Side-chain edits in a nanobody modelled against Alphaportoglobovirus VP2

Target, structural protein VP2: MSESDILEILTRTNPRDREVAVDIFGDGLPASTLAEMWDVSKRAVYLFKSGSEHPSDETLINMWETGTDQQRKEFLEYYKTVLQRVSKLVDNLLEYYSRGGGQTEQTEGFS

Starting binder, a nanobody (VHH): DVQLQASGGGSVQAGGSLRLSCVASQNPSSFHYMGWYRQVPGSQRERVALILDDTANYAGSVEGRFTISRDNAKNSIYLQMNNLKPEDSAVYYCRAVRGGSYWGQGTQVTVSS

Backbone model:
């Protein structure tokens, strides 16, 4: 897996995905250790854990690079599930519009 | 504090079925995701299934045989295990993820040939 593939995955994550990354990559370690690993203040670690702030792209890359292979696999399994959900939602919408979707008469609901 | 209580393990013949339950102290929708993991002595825990909202992901070795589900009204997730094989024998753990990981106590599943 190339460095650019990893970077593209990580930089496309949304704030909720980054909360999950904090949960996975920070599992079982004290905030002082995480702060050193991620090159952030201890206060930032607490804010990440609470969801009040989210890791920047740079911090997320540090989390990935200092993580274990098991943590990387866990995050990828999570993110794959997010993508599967989005794909399913898109498929449902494509099916809806293939059946004439929003073009129904004004008296009909949507499915 | 989040508490998870797993149950439903037991002994069963190969080809049989078991249903594991995990009761959470909070609504399962409050977590980013939940899942089931298993561990054989001397090995690391491995993912069996995870559930994110209404979408599930499975380990390849159990796909088509196991089903994870969620019942928010009962604060529970379940693992329906069908067509069990001896290699499915393990201690099964439920997990919830939000601000860290929360693990249930293990429940033993033993599948005899």
């Amino acid at each position: 897996m190339s460095e650019s593939d990893i970077l593209e995955i990580l930089t496309r994550t949304n704030p909720r995905d980054r909360e999950v990354a904090v949960d996975i990559f920070g599992d079982g370690l004290p905030a002082s250790t995480l702060a050193e690993m991620w090159d952030v203040s201890k206060r930032a670690v607490y804010l990440f854990k609470s969801g009040s702030e989210h890791p920047s792209d740079e911090t997320l890359i540090n989390m990935w690079e200092t993580g274990t292979d098991q943590q990387r696999k866990e995050f990828l399994e999570y993110y794959k599930t997010v993508l599967q959900r989005v794909s399913k939602l898109v498929d449902n919408l494509l099916e809806y519009y293939s059946r004439g979707g929003g073009q129904t008469e004004q008296t009909e609901g949507f499915s | 504090d989040v508490q998870l209580q797993a149950s439903g393990g037991g002994s069963v013949q190969a080809g049989g079925s078991l249903r594991l339950s995990c009761v959470a102290s909070q609504n399962p929708s409050s977590f980013h995701y939940m899942g089931w993991y298993r561990q054989v002595p001397g090995s690391q825990r491995e993912r069996v299934a995870l559930i994110l909202d209404d979408t599930a992901n499975y380990a390849g070795s159990v796909e088509g045989r196991f089903t994870i589900s969620r019942d928010n009204a009962k604060n529970s997730i379940y693992l329906q295990m069908n067509n069990l094989k001896p290699e499915d024998s393990a201690v099964y753990y439920c997990r919830a993820v939000r601000g860290g990981s929360y693990w249930g106590q293990g429940t033993q599943v033993t599948v005899s040939s």

The site is mainly helical and has an acidic patch (Glu19, Asp23, Glu74, Glu77 and the loop residue Asp27), a largely nonpolar patch (Val20, Ile24, Tyr78, Thr81 and Val82) and basic residues including Arg16 and Arg85. Both chains are numbered sequentially, without an antibody numbering scheme. All structures and effects on binding are estimates from a structure prediction model, and none is measured.

In the starting complex, the binder's CDR1 lies against target Glu19, Val20 and Tyr78, its CDR2 follows the helix from Glu77 to Arg85, and its CDR3 meets Asp23 and Glu74. Framework Arg47 forms a salt bridge with target Glu77. Each design is made from, and compared with, the best sequence so far, called the parent sequence. Edits always refer to the binder.

Design 1, Asp53→Gly + Thr55→Leu, is predicted to be damaging. In the parent sequence, CDR2 Asp53 forms a salt bridge with target Arg85, while Thr55 rests against target Thr81 and Arg85. Glycine removes the charge and leucine adds bulk, but the variant has no reliable placement on the target, and the two effects cannot be separated.

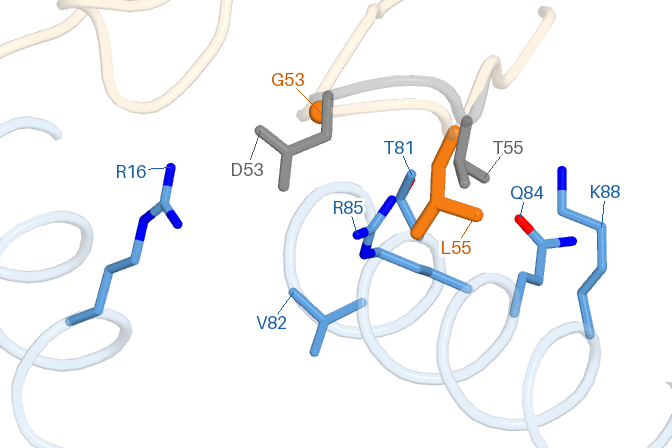
Asp53→Gly + Thr55→Leu, laid onto the parent pose near target Thr81 and Arg85, with old side chains gray, new ones orange and target residues blue. Throughout, dashed lines are the polar contacts of just the one model drawn; the text goes by what most predictions agree on, which may be fewer bonds.

Design 2, His32→Tyr + Leu52→Tyr, is predicted to be advantageous. In CDR1, Tyr32 keeps the histidine's hydrogen bond to target Glu19 and its contact with Val20, and adds contact and a backbone hydrogen bond with Arg16. In CDR2, Leu52 reaches only target Tyr78, whereas Tyr52 also meets Arg16, Thr81, Val82 and Arg85. A broad ring plausibly suits this mix of nonpolar surface and long arginine side chains, although neither edit can be credited alone. Elsewhere, binder Ser101 and Trp103 engage target Asp27, binder Arg45 gains a backbone hydrogen bond with target Gln70, and Thr55 loses touch with Thr81. Both tyrosines enter the parent sequence.

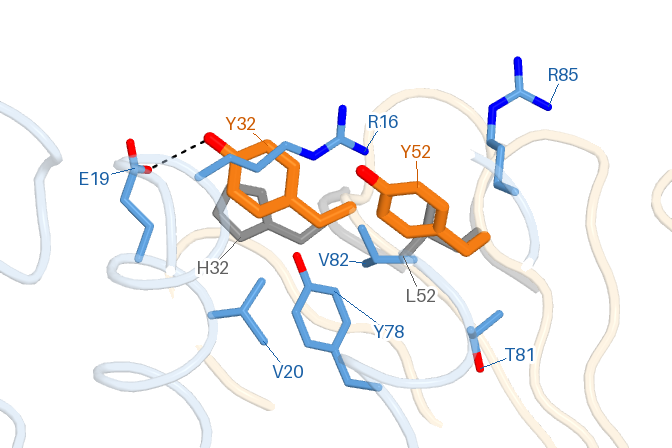
His32→Tyr + Leu52→Tyr, with target Arg16, Glu19, Val20, Tyr78, Thr81, Val82 and Arg85.

Design 3 carries Thr55→Ser, which is predicted to be severely damaging. Thr55 now lies against target Gln84 and Arg85, and with serine the model no longer settles on a binding mode. Serine keeps the hydroxyl, so the missing methyl group may matter for packing or loop shape, though these contacts hardly explain so large an effect.

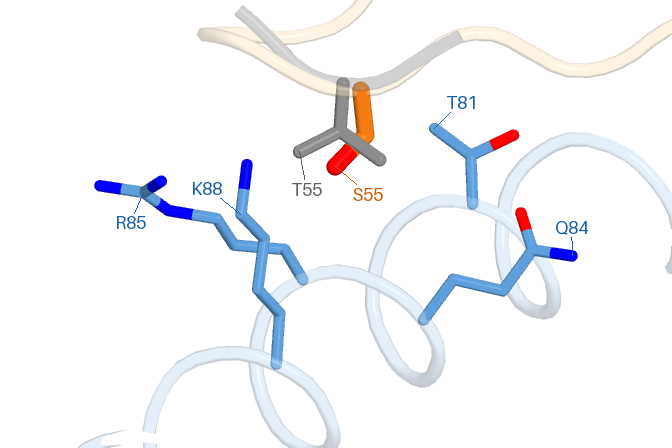
Thr55→Ser, with target Thr81, Gln84, Arg85 and Lys88.

For design 4, Arg95→Trp, the prediction is strongly damaging. Arg95, in CDR3, forms a salt bridge with target Glu74. A bulky, neutral indole cannot replace that charge pairing, which may be why no dependable complex emerges.

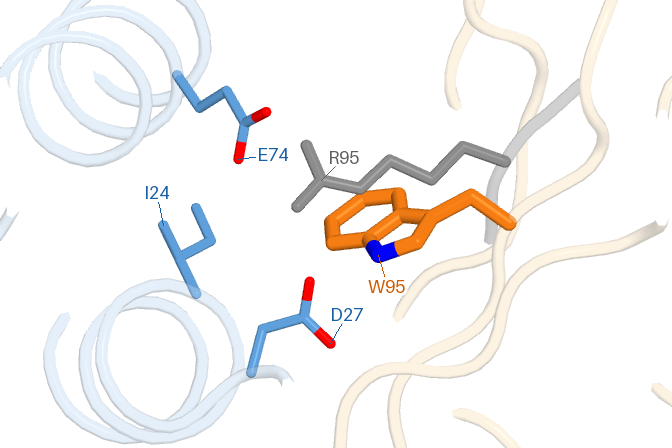
Arg95→Trp, with target Ile24, Asp27 and Glu74.

Design 5 combines Asp53→Ser + Gly99→Glu and is predicted to be very damaging. In the parent sequence, Asp53 bridges target Arg16 and Arg85, and the backbone of CDR3 Gly99 hydrogen-bonds to target Asp23. The edits remove an acid from a basic patch and introduce one beside an acidic residue. Either could account for the uncertain placement of the variant.

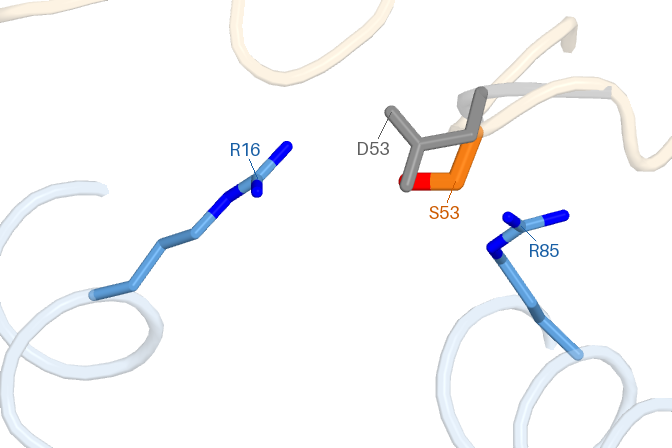
Asp53→Ser, laid onto the parent pose beside target Arg16 and Arg85.

In design 6, Tyr32→Asn is predicted to be severely damaging. Tyr32 spans target Arg16, Glu19 and Val20, and the model cannot place the asparagine variant with any assurance. Asparagine can form hydrogen bonds but probably lacks the reach and surface of the ring.

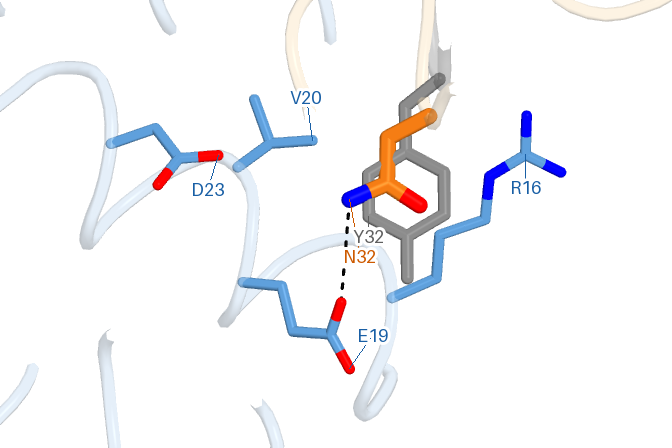
Tyr32→Asn, with target Arg16, Glu19, Val20 and Asp23.

Design 7, Thr55→Asp + Gly100→Leu, is predicted to be highly damaging. It replaces the threonine lying against target Gln84 and Arg85, together with a CDR3 glycine whose backbone hydrogen-bonds to target Asp23. An aspartate might seem suited to Arg85, but with no clear binding mode its effect cannot be told from that of the leucine.

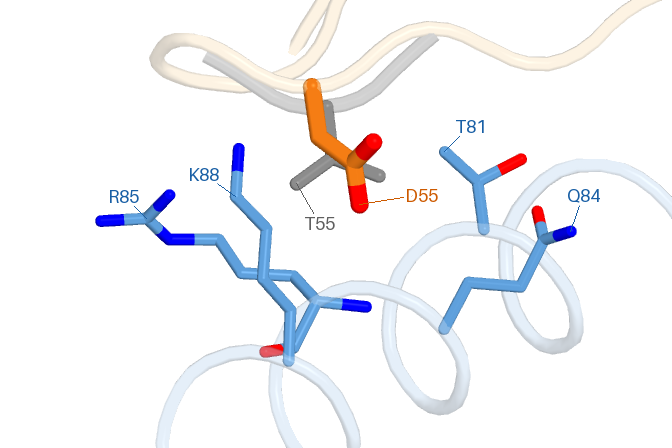
Thr55→Asp, laid onto the parent pose near target Thr81, Gln84, Arg85 and Lys88.

With Tyr32→Arg, design 8 is predicted to be severely damaging. The tyrosine's contacts with target Arg16, Glu19 and Val20 have no trustworthy counterpart in the variant. Arginine could in principle pair with Glu19, but it also brings positive charge near Arg16. Together with the asparagine result, this suggests that the position prefers a flat ring, as histidine and tyrosine both provide.

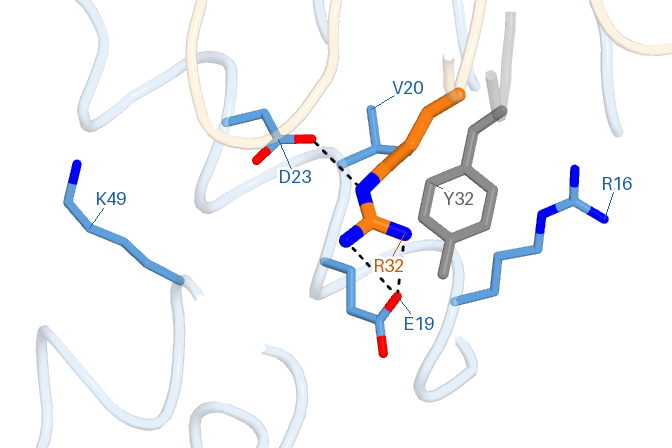
Tyr32→Arg, with target Arg16, Glu19, Val20, Asp23 and Lys49.

Design 9 introduces Gly100→Lys, an edit predicted to be strongly damaging. Although lysine complements the charge of target Asp23, the complex becomes poorly defined. The existing hydrogen bond comes from the backbone of Gly100, so a side chain may crowd the contact or disfavor the loop conformation that presents it.

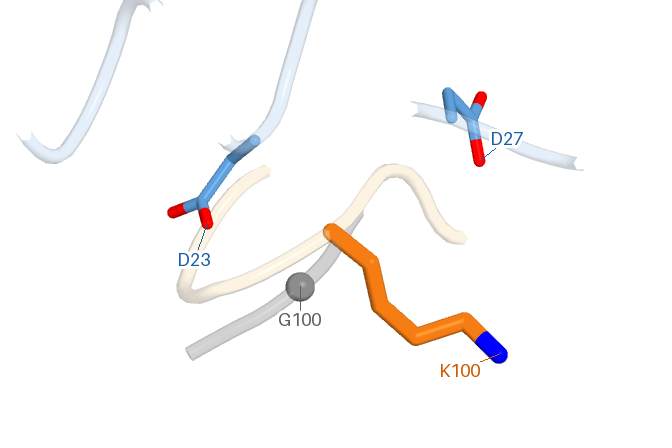
Gly100→Lys, with target Asp23 and Asp27.

Design 10, Tyr52→Thr, is predicted to be damaging. The binder still docks, but Thr52 retains only target Thr81 and gives up Arg16, Tyr78, Val82 and Arg85. New contacts from binder Tyr33 to target Ile24 and from binder Thr55 to target Thr81 evidently do not compensate. This single edit supports the inference that broad coverage by the ring at position 52 is useful.

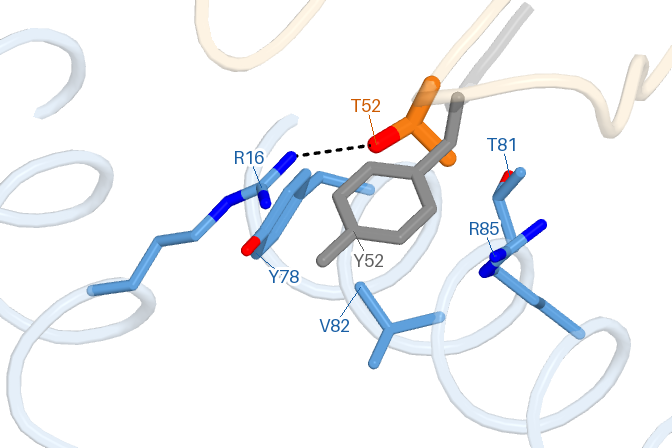
Tyr52→Thr, with target Arg16, Tyr78, Thr81, Val82 and Arg85.

In design 11, Gly100→His is predicted to be very damaging. The model finds no convincing arrangement to replace the one in which the Gly100 backbone meets target Asp23. Histidine differs from lysine in shape and charge yet fares similarly, which points to a need for glycine's small size or backbone freedom.

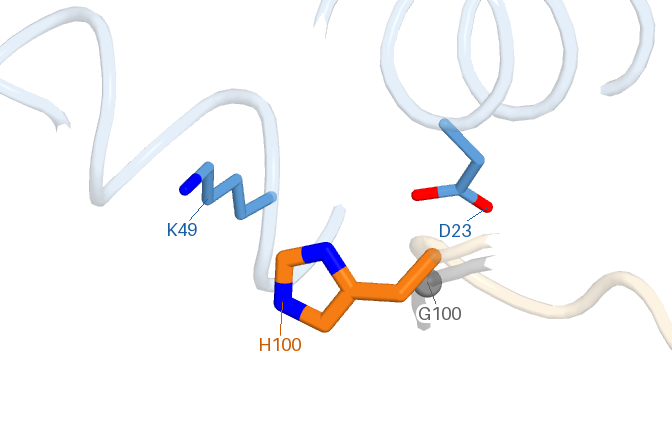
Gly100→His, laid onto the parent pose near target Asp23 and Lys49.

Design 12 pairs Thr55→Ala + Val97→Met, with a predicted effect that is severely damaging. Alanine trims the side chain touching target Gln84 and Arg85, while methionine lengthens the CDR3 residue touching target Asp23. The resulting pose is too uncertain to interpret. Since shortening Thr55 is already harmful in design 3, the outcome says little about methionine.

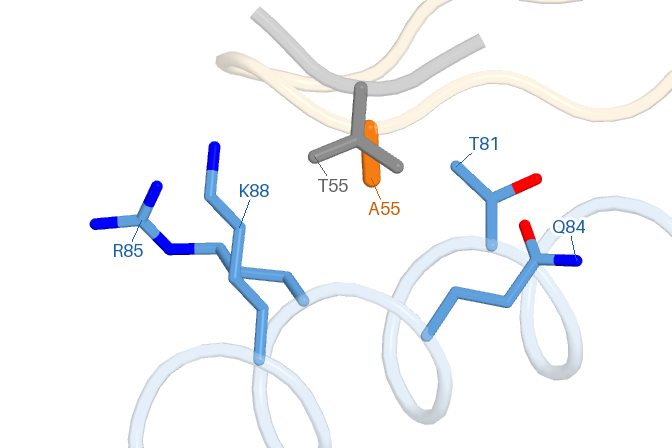
Thr55→Ala, with target Thr81, Gln84, Arg85 and Lys88.

Design 13, Ser101→Lys, is predicted to be highly damaging. CDR3 Ser101 sits against Asp27 in a target loop, but the opposite charge of lysine yields no well-defined complex. There may be too little room for a long side chain at this position.

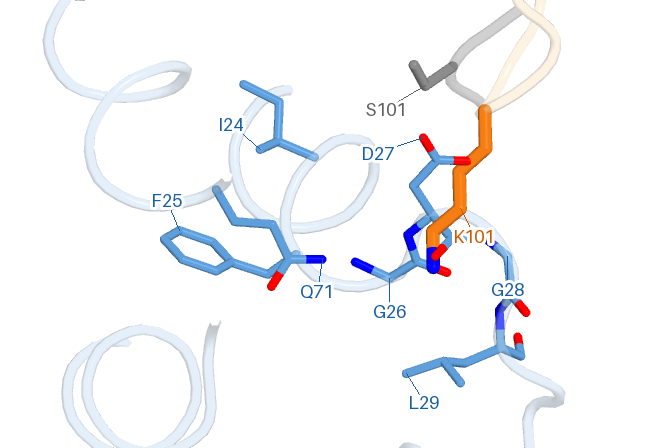
Ser101→Lys, laid onto the parent pose beside target residues Ile24 to Leu29 and Gln71.

In design 14, Val97→Arg is predicted to be advantageous. Valine only touches target Asp23, whereas Arg97 forms salt bridges with Asp23, Asp27 and Glu74, hydrogen-bonds to the Asp23 backbone and lies against Ile24. Its length and guanidinium group appear well matched to this cluster of acids. Binder Tyr33 trades its contact with target Val20 for a hydrogen bond to Glu74, Tyr32 leaves target Arg16 and touches Asp23, and Leu50 gains contact with target Thr81. Arg97 is carried forward.

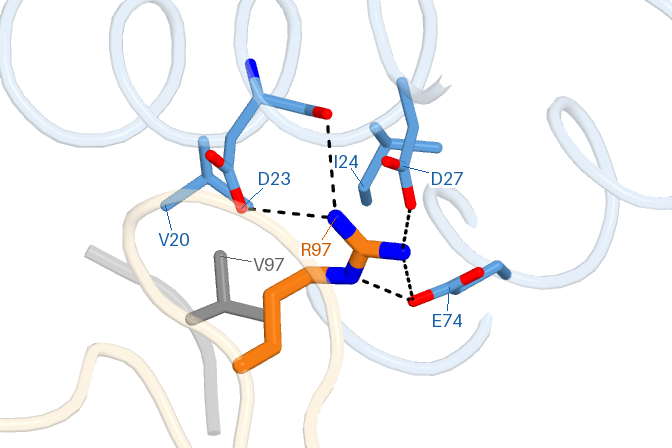
Val97→Arg, with target Val20, Asp23, Ile24, Asp27 and Glu74.

For design 15, Asp53→Ile is predicted to be severely damaging. Isoleucine cannot maintain the salt bridge with target Arg85, and the binder's position becomes indeterminate. This edit isolates position 53 and, consistent with the paired glycine and serine designs, suggests that its negative charge matters.

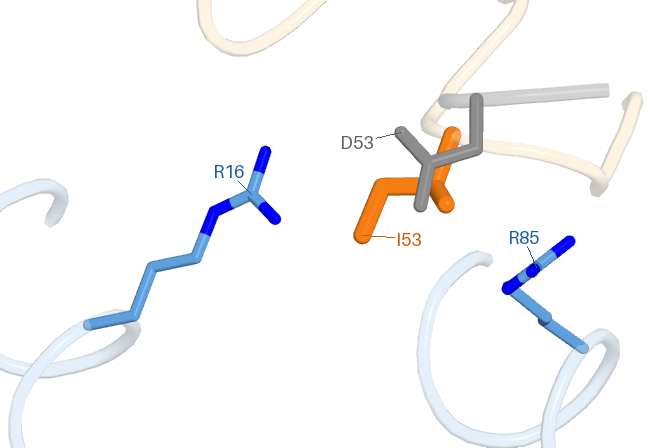
Asp53→Ile, laid onto the parent pose beside target Arg16 and Arg85.

Design 16, Ser101→Gly, is predicted to be advantageous. Ser101 by now only grazes target Asp27, while Gly101 forms a backbone hydrogen bond to it. Removing the side chain probably lets the main chain approach more closely, in keeping with the poor result for lysine. The edit is retained.

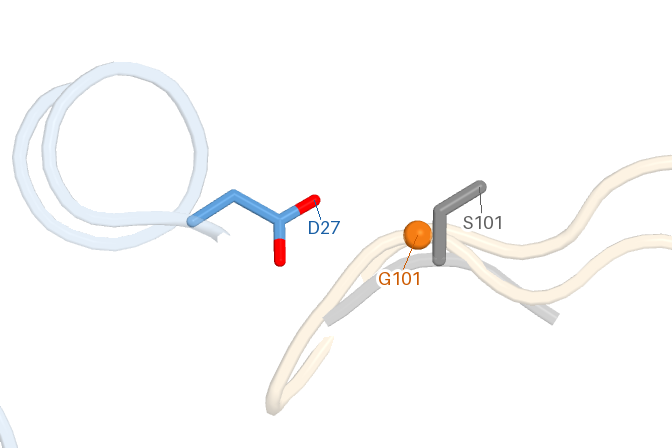
Ser101→Gly, with target Asp27.

The best design overall is design 16, which carries His32→Tyr + Leu52→Tyr + Val97→Arg + Ser101→Gly. It is predicted to be a large improvement on the starting binder, although confidence in its modelled interface is only moderate.

Final binder: DVQLQASGGGSVQAGGSLRLSCVASQNPSSFYYMGWYRQVPGSQRERVALIYDDTANYAGSVEGRFTISRDNAKNSIYLQMNNLKPEDSAVYYCRARRGGGYWGQGTQVTVSS

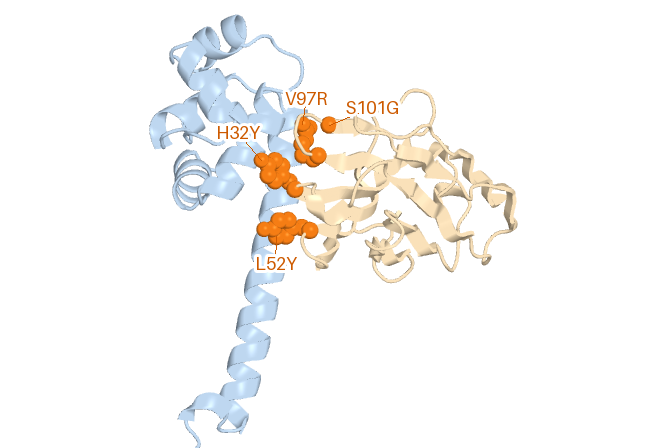
The final complex, with the target pale blue, the binder pale orange and the side chains that differ from the start as orange spheres.

Against this target, the predictions favor arginines at binder positions 95 and 97, the first paired with target Glu74 and the second reaching among Asp23, Asp27 and Glu74. They favor glycines at 100 and 101, whose backbones join that of Gly99 in hydrogen-bonding to Asp23 and Asp27. Tyrosine is preferred at 32, over target Glu19 and Val20, and at 52, across Tyr78, Thr81 and Val82. Aspartate at 53 suits target Arg16 and Arg85, with threonine at 55 beside Gln84 and Arg85. Binder Tyr33, Arg47, Leu50 and Asn57 also contribute modelled contacts, but their preferences are untested.

The predictions disfavor losing the rings at 32 and 52 or the charges at 53 and 95, shortening Thr55, and placing large side chains at 100 or 101. Positive charge near the acidic patch is not sufficient in itself: it appears useful where a side chain can reach into the cluster, as at 97, and harmful where the backbone makes the contact.